Q: What are the target and the starting binder?

A: The target is a ChrR-like cupin domain-containing protein from Pseudomonadota: MRHAAGSPPAACPPKEITMIHFTNAQREFAETGIHGIRFASIWGENGNGSDFIEFKAGARFPLHDHEGPEEILMISGRIRFGDLELSAGDYLKIGPGEQHDAQALEDSLFFLAHLGAAVLKE

The starting binder is a nanobody: EVQLVESGGGVVQPGRSLRLSCAASGFKLRFWTMHWVRQAPGKGLEWIGNIDLLGNIKYNPSLKSLVTISRDDSTNTLYLQMNSLRAEDTAIYYCARLNLDDSDFDYWGKGTLVTVSS

Co-folded model of the target and the binder:
């Protein structure tokens, strides 16, 4: 991310997030308004963030797109993202405006990093 | 226990602004689609807008220029900013939680009364 190289006295908006340390013991999944889907947030600010996400088998996240890119790393299970099926170890990057849904074929867990908010389309 | 508690209502003059709060407990607000709805005296419910579980906000087109919805995840609180208030904005204002699987509101606040009176 670019940082402001402005005048010394107007060093920018504070608060760059520097190092974030997030342990497995800190991973607390919260229920969502979608059955079978739970989130454990790592960090989040202004629509950006990273999360661990659990899907029970059969759970579906509705069709949506994103303001910015989304990166997904499958940790376990099997999920169909749009027309693509991902298994443990698989990576997917979804660009802005690319609509997709997600449906778990098995109990699944993945890491998600995103810039910008997602927008439901159905 | 899930609770939603609205506050910030009161009597205000036309043309003024008011910010309503909806404090949530028993769940993480950010993971649910939350709505603001109002009911004027003797009328049905009127939808104001929502913030979905992904953070995106939608408004009733007839109110879009007058209202702003926001959320503070650190305090688990939903807000409704209302500007340029008119007599017809007099109503009880509610926040409600959507269960997306059922397309139904499963929890409502008790409401906060806003009276716009000259």
């Amino acid at each position: 991310m670019r940082h402001a190289a402005g005048s010394p006295p107007a060093a920018c908006p504070p608060k760059e997030i520097t190092m974030i340390h997030f342990t497995n013991a800190q991973r607390e999944f919260a229920e969502t308004g979608i059955h079978g889907i739970r989130f454990a947030s790592i960090w989040g600010e202004n629509g950006n963030g990273s999360d661990f996400i659990e899907f029970k088998a059969g759970a579906r996240f509705p069709l949506h797109d994103h303001e910015g890119p989304e990166e997904i790393l499958m940790i376990s299970g099997r999920i169909r993202f749009g027309d693509l099926e991902l298994s443990a170890g698989d990576y997917l990057k979804i660009g802005p405006g690319e609509q997709h849904d997600a449906q778990a074929l098995e109990d699944s867990l993945f890491f998600l990093a995103h810039l910008g908010a997602a927008v439901l389309k159905e | 226990e899930v609770q939603l508690v609205e506050s910030g209502g009161g009597v205000v003059q036309p043309g003024r602004s008011l910010r309503l709060s909806c404090a949530a407990s028993g769940f993480k607000l950010r993971f649910w689609t939350m709505h603001w709805v109002r009911q004027a005296p003797g009328k049905g419910l009127e939808w104001i807008g929502n913030i979905d579980l992904l953070g995106n906000i939608k408004y009733n087109p007839s109110l879009k220029s007058l209202v702003t919805i926001s959320r503070d995840d650190s305090t688990n609180t939903l807000y409704l900013q209302m500007n340029s208030l008119r007599a017809e904005d007099t109503a009880i204002y509610y926040c409600a939680r959507l269960n997306l699987d059922d397309s139904d509101f499963d929890y409502w606040g008790k409401g906060t009364l806003v009276t716009v009176s000259s």

Q: Where do they meet?

A: The nanobody's binding loops, CDR1 to CDR3, face a target loop running from Ala30 to His35 and a largely hydrophobic set of strand residues, including Phe39, Phe61, Ala118 and Leu120. Numbering is sequential along each chain, with no antibody scheme. All structures and binding effects here are computed, not measured at the bench. Each variant is compared with the current lead, initially the starting design.

Q: What does F31E in CDR1 do?

A: It is predicted to impair binding severely. The binder's Phe31 rests against target Ala30, Thr32 and Phe39, and its backbone hydrogen-bonds to that of Gly33. The variant has no reliable pose, but trading an aromatic ring for a charge probably suits this patch poorly.

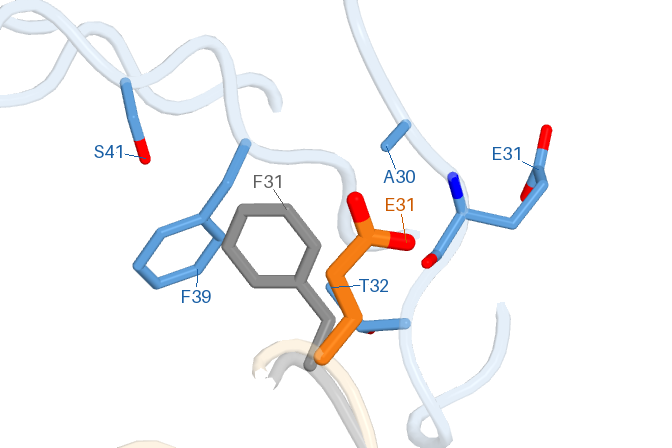
F31E is laid onto the earlier pose, with the old side chain gray, the new one orange and target residues, including Ala30, Thr32 and Phe39, blue. In every panel, a dashed line is a polar contact in that particular model; the description keeps to bonds found in a majority of the models.

Q: What about D52L/L53V in CDR2?

A: The pair ranks far worse. In the current lead, Asp52 touches target Leu120 and Leu53 touches target Ile34. The variant's placement is uncertain, and this comparison cannot separate the two swaps.

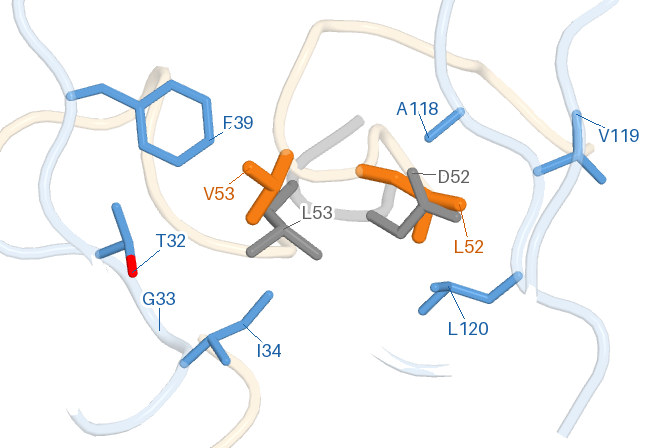
D52L/L53V is shown with target Ile34, Phe39 and Leu120.

Q: How does L53S fare?

A: It comes out far behind in the prediction. No dependable pose emerges, though small, polar serine presumably cannot replace leucine's hydrophobic contact with target Ile34.

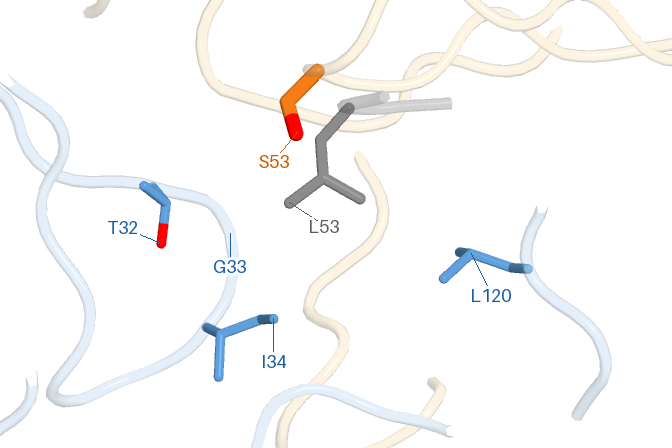
L53S appears with target Ile34 and Leu120.

Q: And F31K/L53N?

A: This variant underperforms in silico. Both swaps put polar groups where hydrophobic side chains meet the target, at its Phe39 and Ile34 respectively. That may explain the loss, but the new contacts are uncertain and neither swap can be singled out.

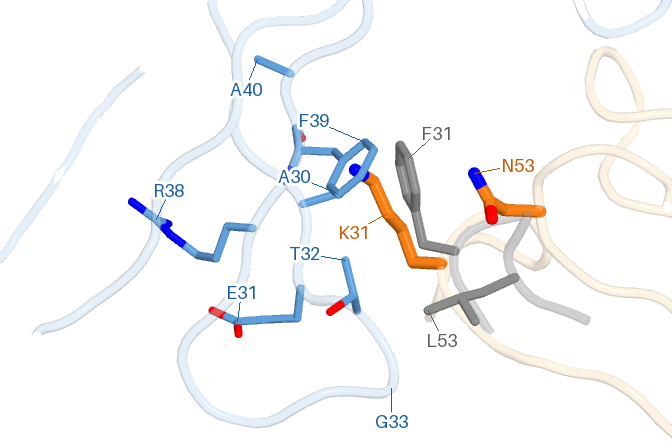
F31K/L53N is overlaid on the earlier pose, with target Ala30, Thr32 and Phe39.

Q: What happens with D101I in CDR3?

A: It ranks worse. The binder's Asp101 lies against target Ile34 and His35 and hydrogen-bonds to the His35 backbone. Branched, nonpolar isoleucine may fit poorly beside those backbone groups, although the variant cannot be placed with confidence.

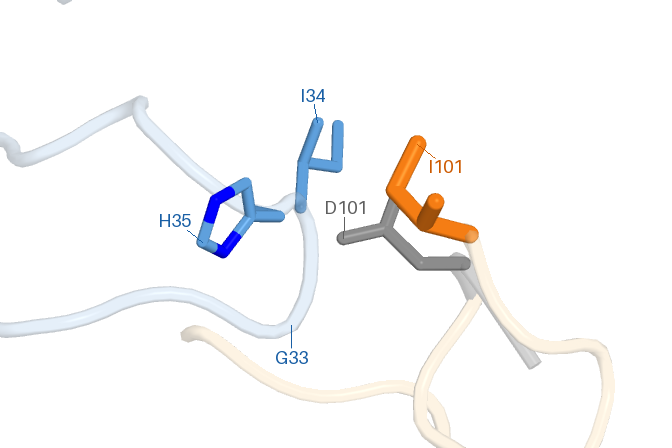
D101I is shown with target Gly33, Ile34 and His35.

Q: What does L53V do alone?

A: It underperforms badly in silico, so this swap could account for the D52L/L53V result. Valine is hydrophobic but shorter than leucine and branches closer to the backbone, so it may miss target Ile34. There is no trustworthy pose to confirm that.

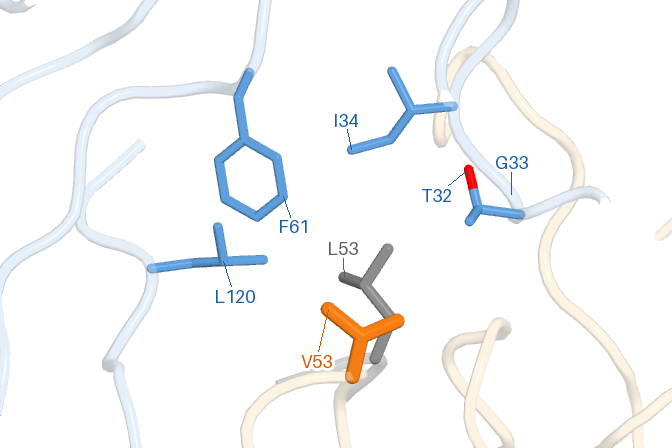
L53V is laid onto the earlier pose, with target Ile34, Phe61 and Leu120.

Q: How about R30Y in CDR1?

A: The variant ranks far worse. The binder's Arg30 hydrogen-bonds to target Ser41. Tyrosine's rigid ring may be harder to accommodate than flexible arginine, but its placement is unresolved.

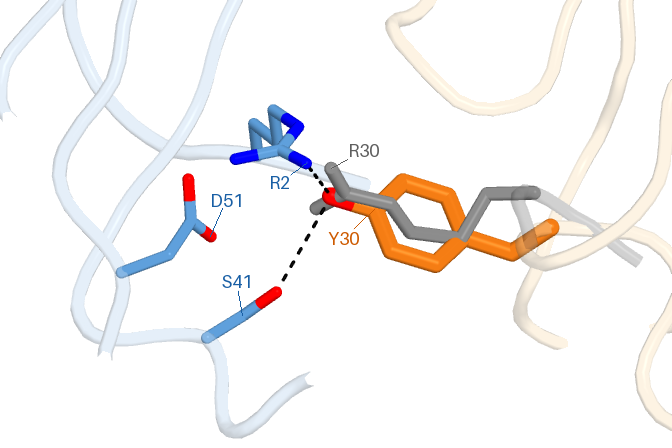
R30Y appears with target Arg2, Ser41 and Asp51.

Q: And L54Q in CDR2?

A: This swap is predicted to impair binding sharply. The binder's Leu54 nestles among target Phe61, His64, Ala118 and Leu120. The variant's pose is unclear, but glutamine's amide would probably shed water for little return in these mostly nonpolar surroundings.

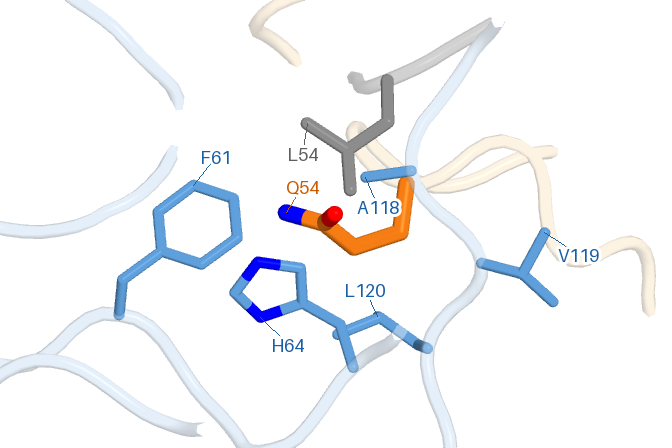
L54Q is shown with target Phe61, His64, Ala118 and Leu120.

Q: Where does L53M land?

A: It comes out behind in the prediction, though less so than serine or valine. Methionine retains hydrophobic bulk, which may soften the loss of leucine's fit against target Ile34. Its own contacts cannot be assigned reliably.

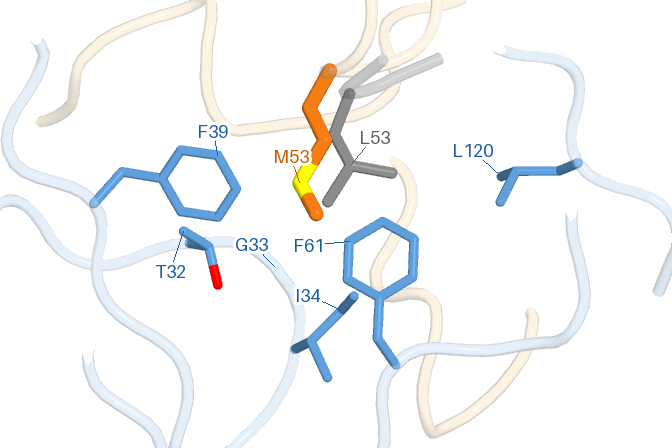
L53M appears with target Ile34, Phe39 and Phe61.

Q: What is the result for L54S?

A: It ranks far worse, with no settled pose. Serine probably leaves the space beside target Phe61, Ala118 and Leu120 unfilled, and like glutamine it brings polarity to a greasy surface.

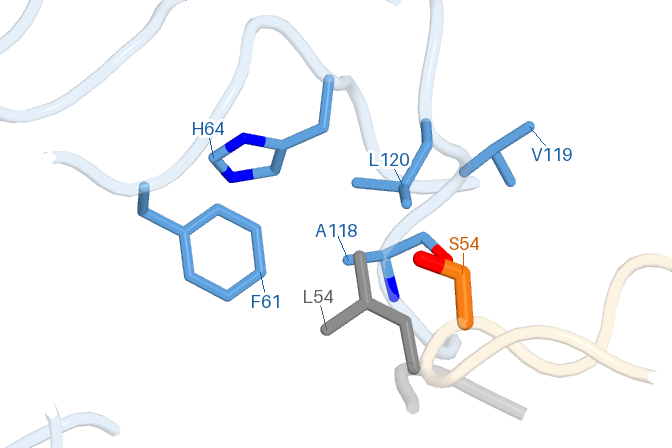
L54S is drawn with target Phe61, Ala118 and Leu120.

Q: And for L54F?

A: It is predicted to improve binding and becomes the current lead. Phe54 keeps the contacts with target Phe61, Ala118 and Leu120 while losing His64, and the binder's Leu100 now reaches target Leu120 too. A larger, aromatic side chain plausibly covers this hydrophobic patch more fully.

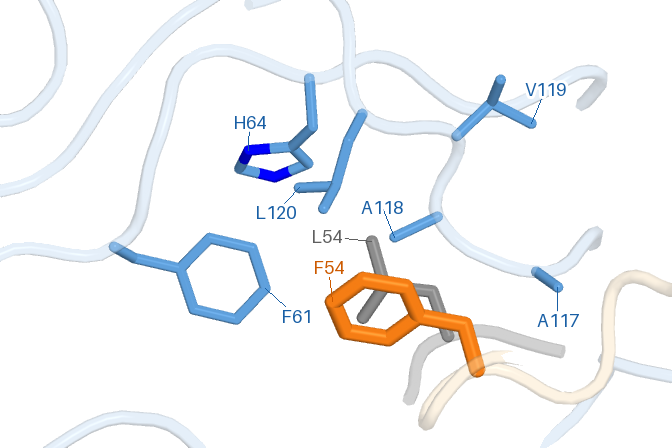
L54F is shown with target Phe61, His64, Ala118 and Leu120.

Q: What does R30D do on that background?

A: It ranks about the same, so Arg30 stays. In the current lead, the arginine only grazes target Ser41, and aspartate makes no lasting contact. Arginine thus seems dispensable here, suggesting that the R30Y penalty comes from tyrosine itself, although the backgrounds differ.

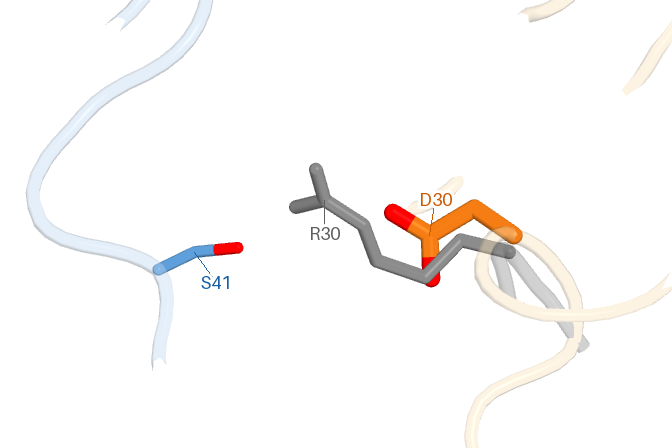
R30D appears with target Ser41.

Q: How does N99D in CDR3 compare?

A: It outperforms the current lead in silico and is carried forward. The binder's Asn99 merely brushes target Gly33, whereas Asp99 sits against target His35 and hydrogen-bonds to it. Aspartate is about the same size as asparagine, but its carboxylate is a stronger hydrogen-bond acceptor, which likely suits the histidine.

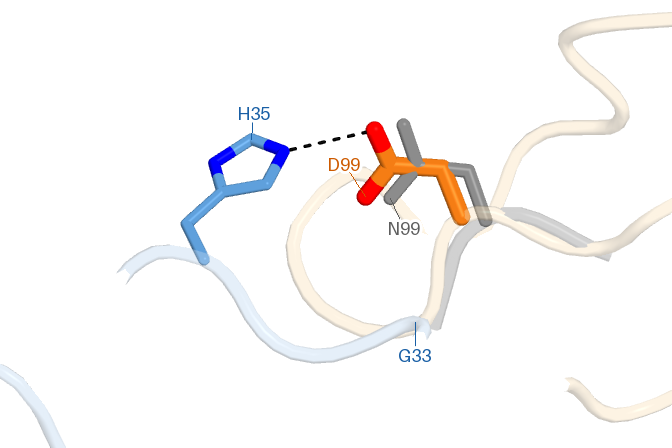
N99D is shown with target Gly33 and His35.

Q: What about D101S?

A: This variant comes out ahead in the prediction and takes over as the current lead. Ser101 gives up aspartate's contact with target Ile34, keeps both the packing and the backbone hydrogen bond at His35, and adds a backbone-to-backbone bond with Gly33. A small polar residue may let the two loops settle together in a way that aspartate and isoleucine do not.

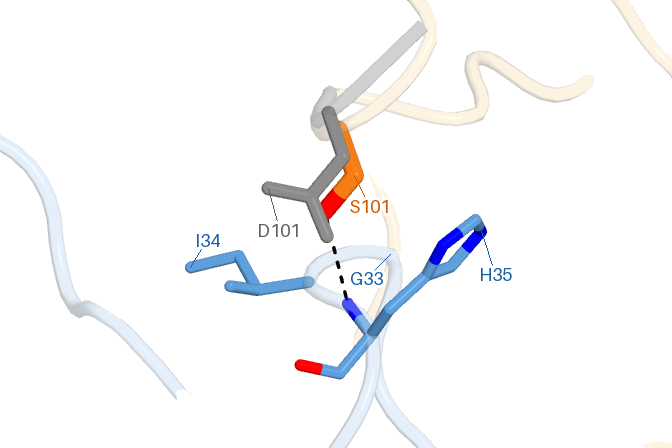
D101S is drawn with target Gly33, Ile34 and His35.

Q: What comes of F31M/F54Y?

A: Together they underperform heavily in silico. The binder's Met31 still touches target Thr32 and Phe39 but loses Ala30 and the backbone bond to Gly33. Its Tyr54 keeps target Phe61 and Ala118 but trades Leu120 for Ala117. The missing ring at 31, the added hydroxyl at 54 or both could be responsible, and neither swap is kept.

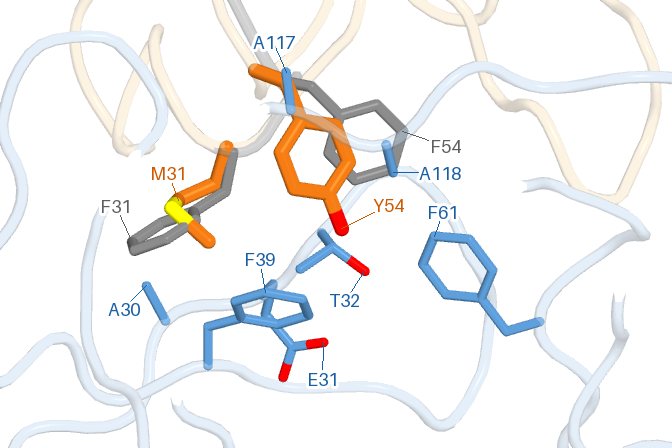
F31M/F54Y appears with target Ala30, Thr32, Phe39, Phe61, Ala117 and Ala118.

Q: And D99I/S101D?

A: The pair ranks worse and is dropped. Ile99 still leans on target His35, but its hydrocarbon side chain cannot hydrogen-bond. The restored Asp101 holds no stable contact, so serine's bonds to target Gly33 and His35 disappear too. Losing this polar network is the likely cost, though each swap's share is unknown.

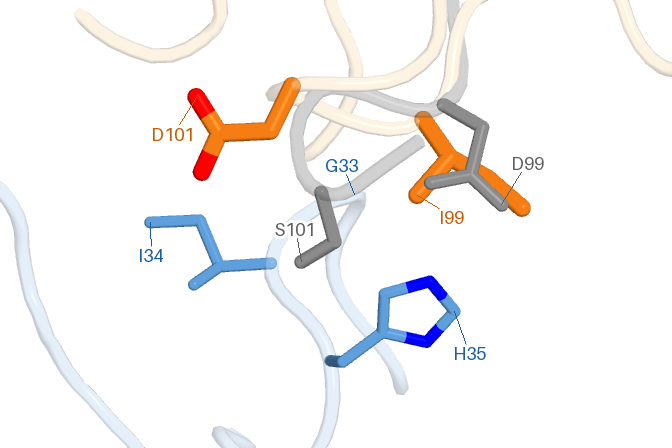
D99I/S101D is shown with target Gly33, Ile34 and His35.

Q: How does L53M/S103D fare?

A: It is predicted to improve binding and becomes the current lead. Met53 contacts target Phe39, where Leu53 contacts Ile34, while binder position 103 in CDR3 has no persistent target contact before or after. The contacts do not fully explain the gain. L53M alone ranks worse in the starting design, so the intervening swaps, an indirect effect of Asp103 or both may matter.

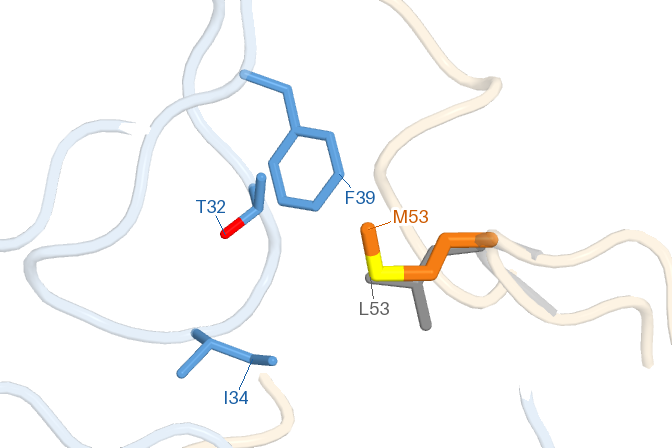
L53M is drawn with target Thr32, Ile34 and Phe39.

Q: Which design is best overall?

A: The one carrying L53M/L54F/N99D/D101S/S103D ranks far better than the start and has a confidently predicted interface. Its sequence is: EVQLVESGGGVVQPGRSLRLSCAASGFKLRFWTMHWVRQAPGKGLEWIGNIDMFGNIKYNPSLKSLVTISRDDSTNTLYLQMNSLRAEDTAIYYCARLDLSDDDFDYWGKGTLVTVSS

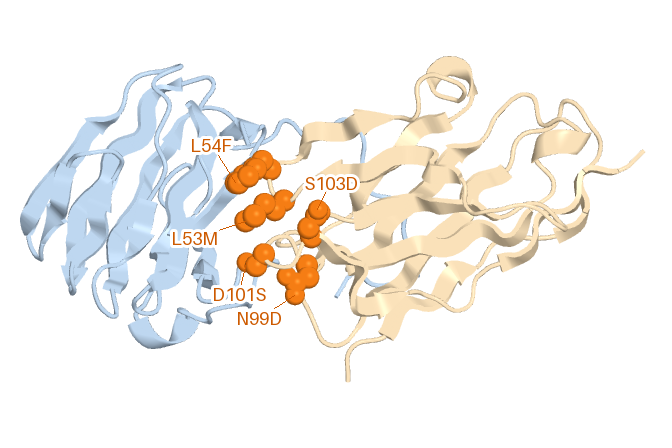
The whole final complex shows the target in pale blue, the binder in pale orange and the side chains that differ from the start as orange spheres.

Q: What does this target want from a binder?

A: The predictions favor hydrophobic anchors combined with hydrogen bonds along the target's loop. Phenylalanine suits binder position 31, against target Ala30, Thr32 and Phe39, and position 54, against target Phe61, Ala118 and Leu120. Position 53 prefers a hydrophobic side chain with reach, leucine or methionine depending on the rest of the design.

In CDR3, they favor aspartate at 99 to pair with target His35 and small, polar serine at 101, whose backbone joins that of the binder's Leu100 in bonding to target Gly33. The binder's Trp32 and Asn56 also bond to the target's backbone, though no variant tests them or Leu100.

The predictions argue against a charge at 31, short side chains at 53, glutamine or serine at 54, tyrosine at 30 and isoleucine at 101. Even the seemingly conservative F31M/F54Y pair is strongly disfavored, which suggests that the anchors need a matching shape as well as hydrophobic character.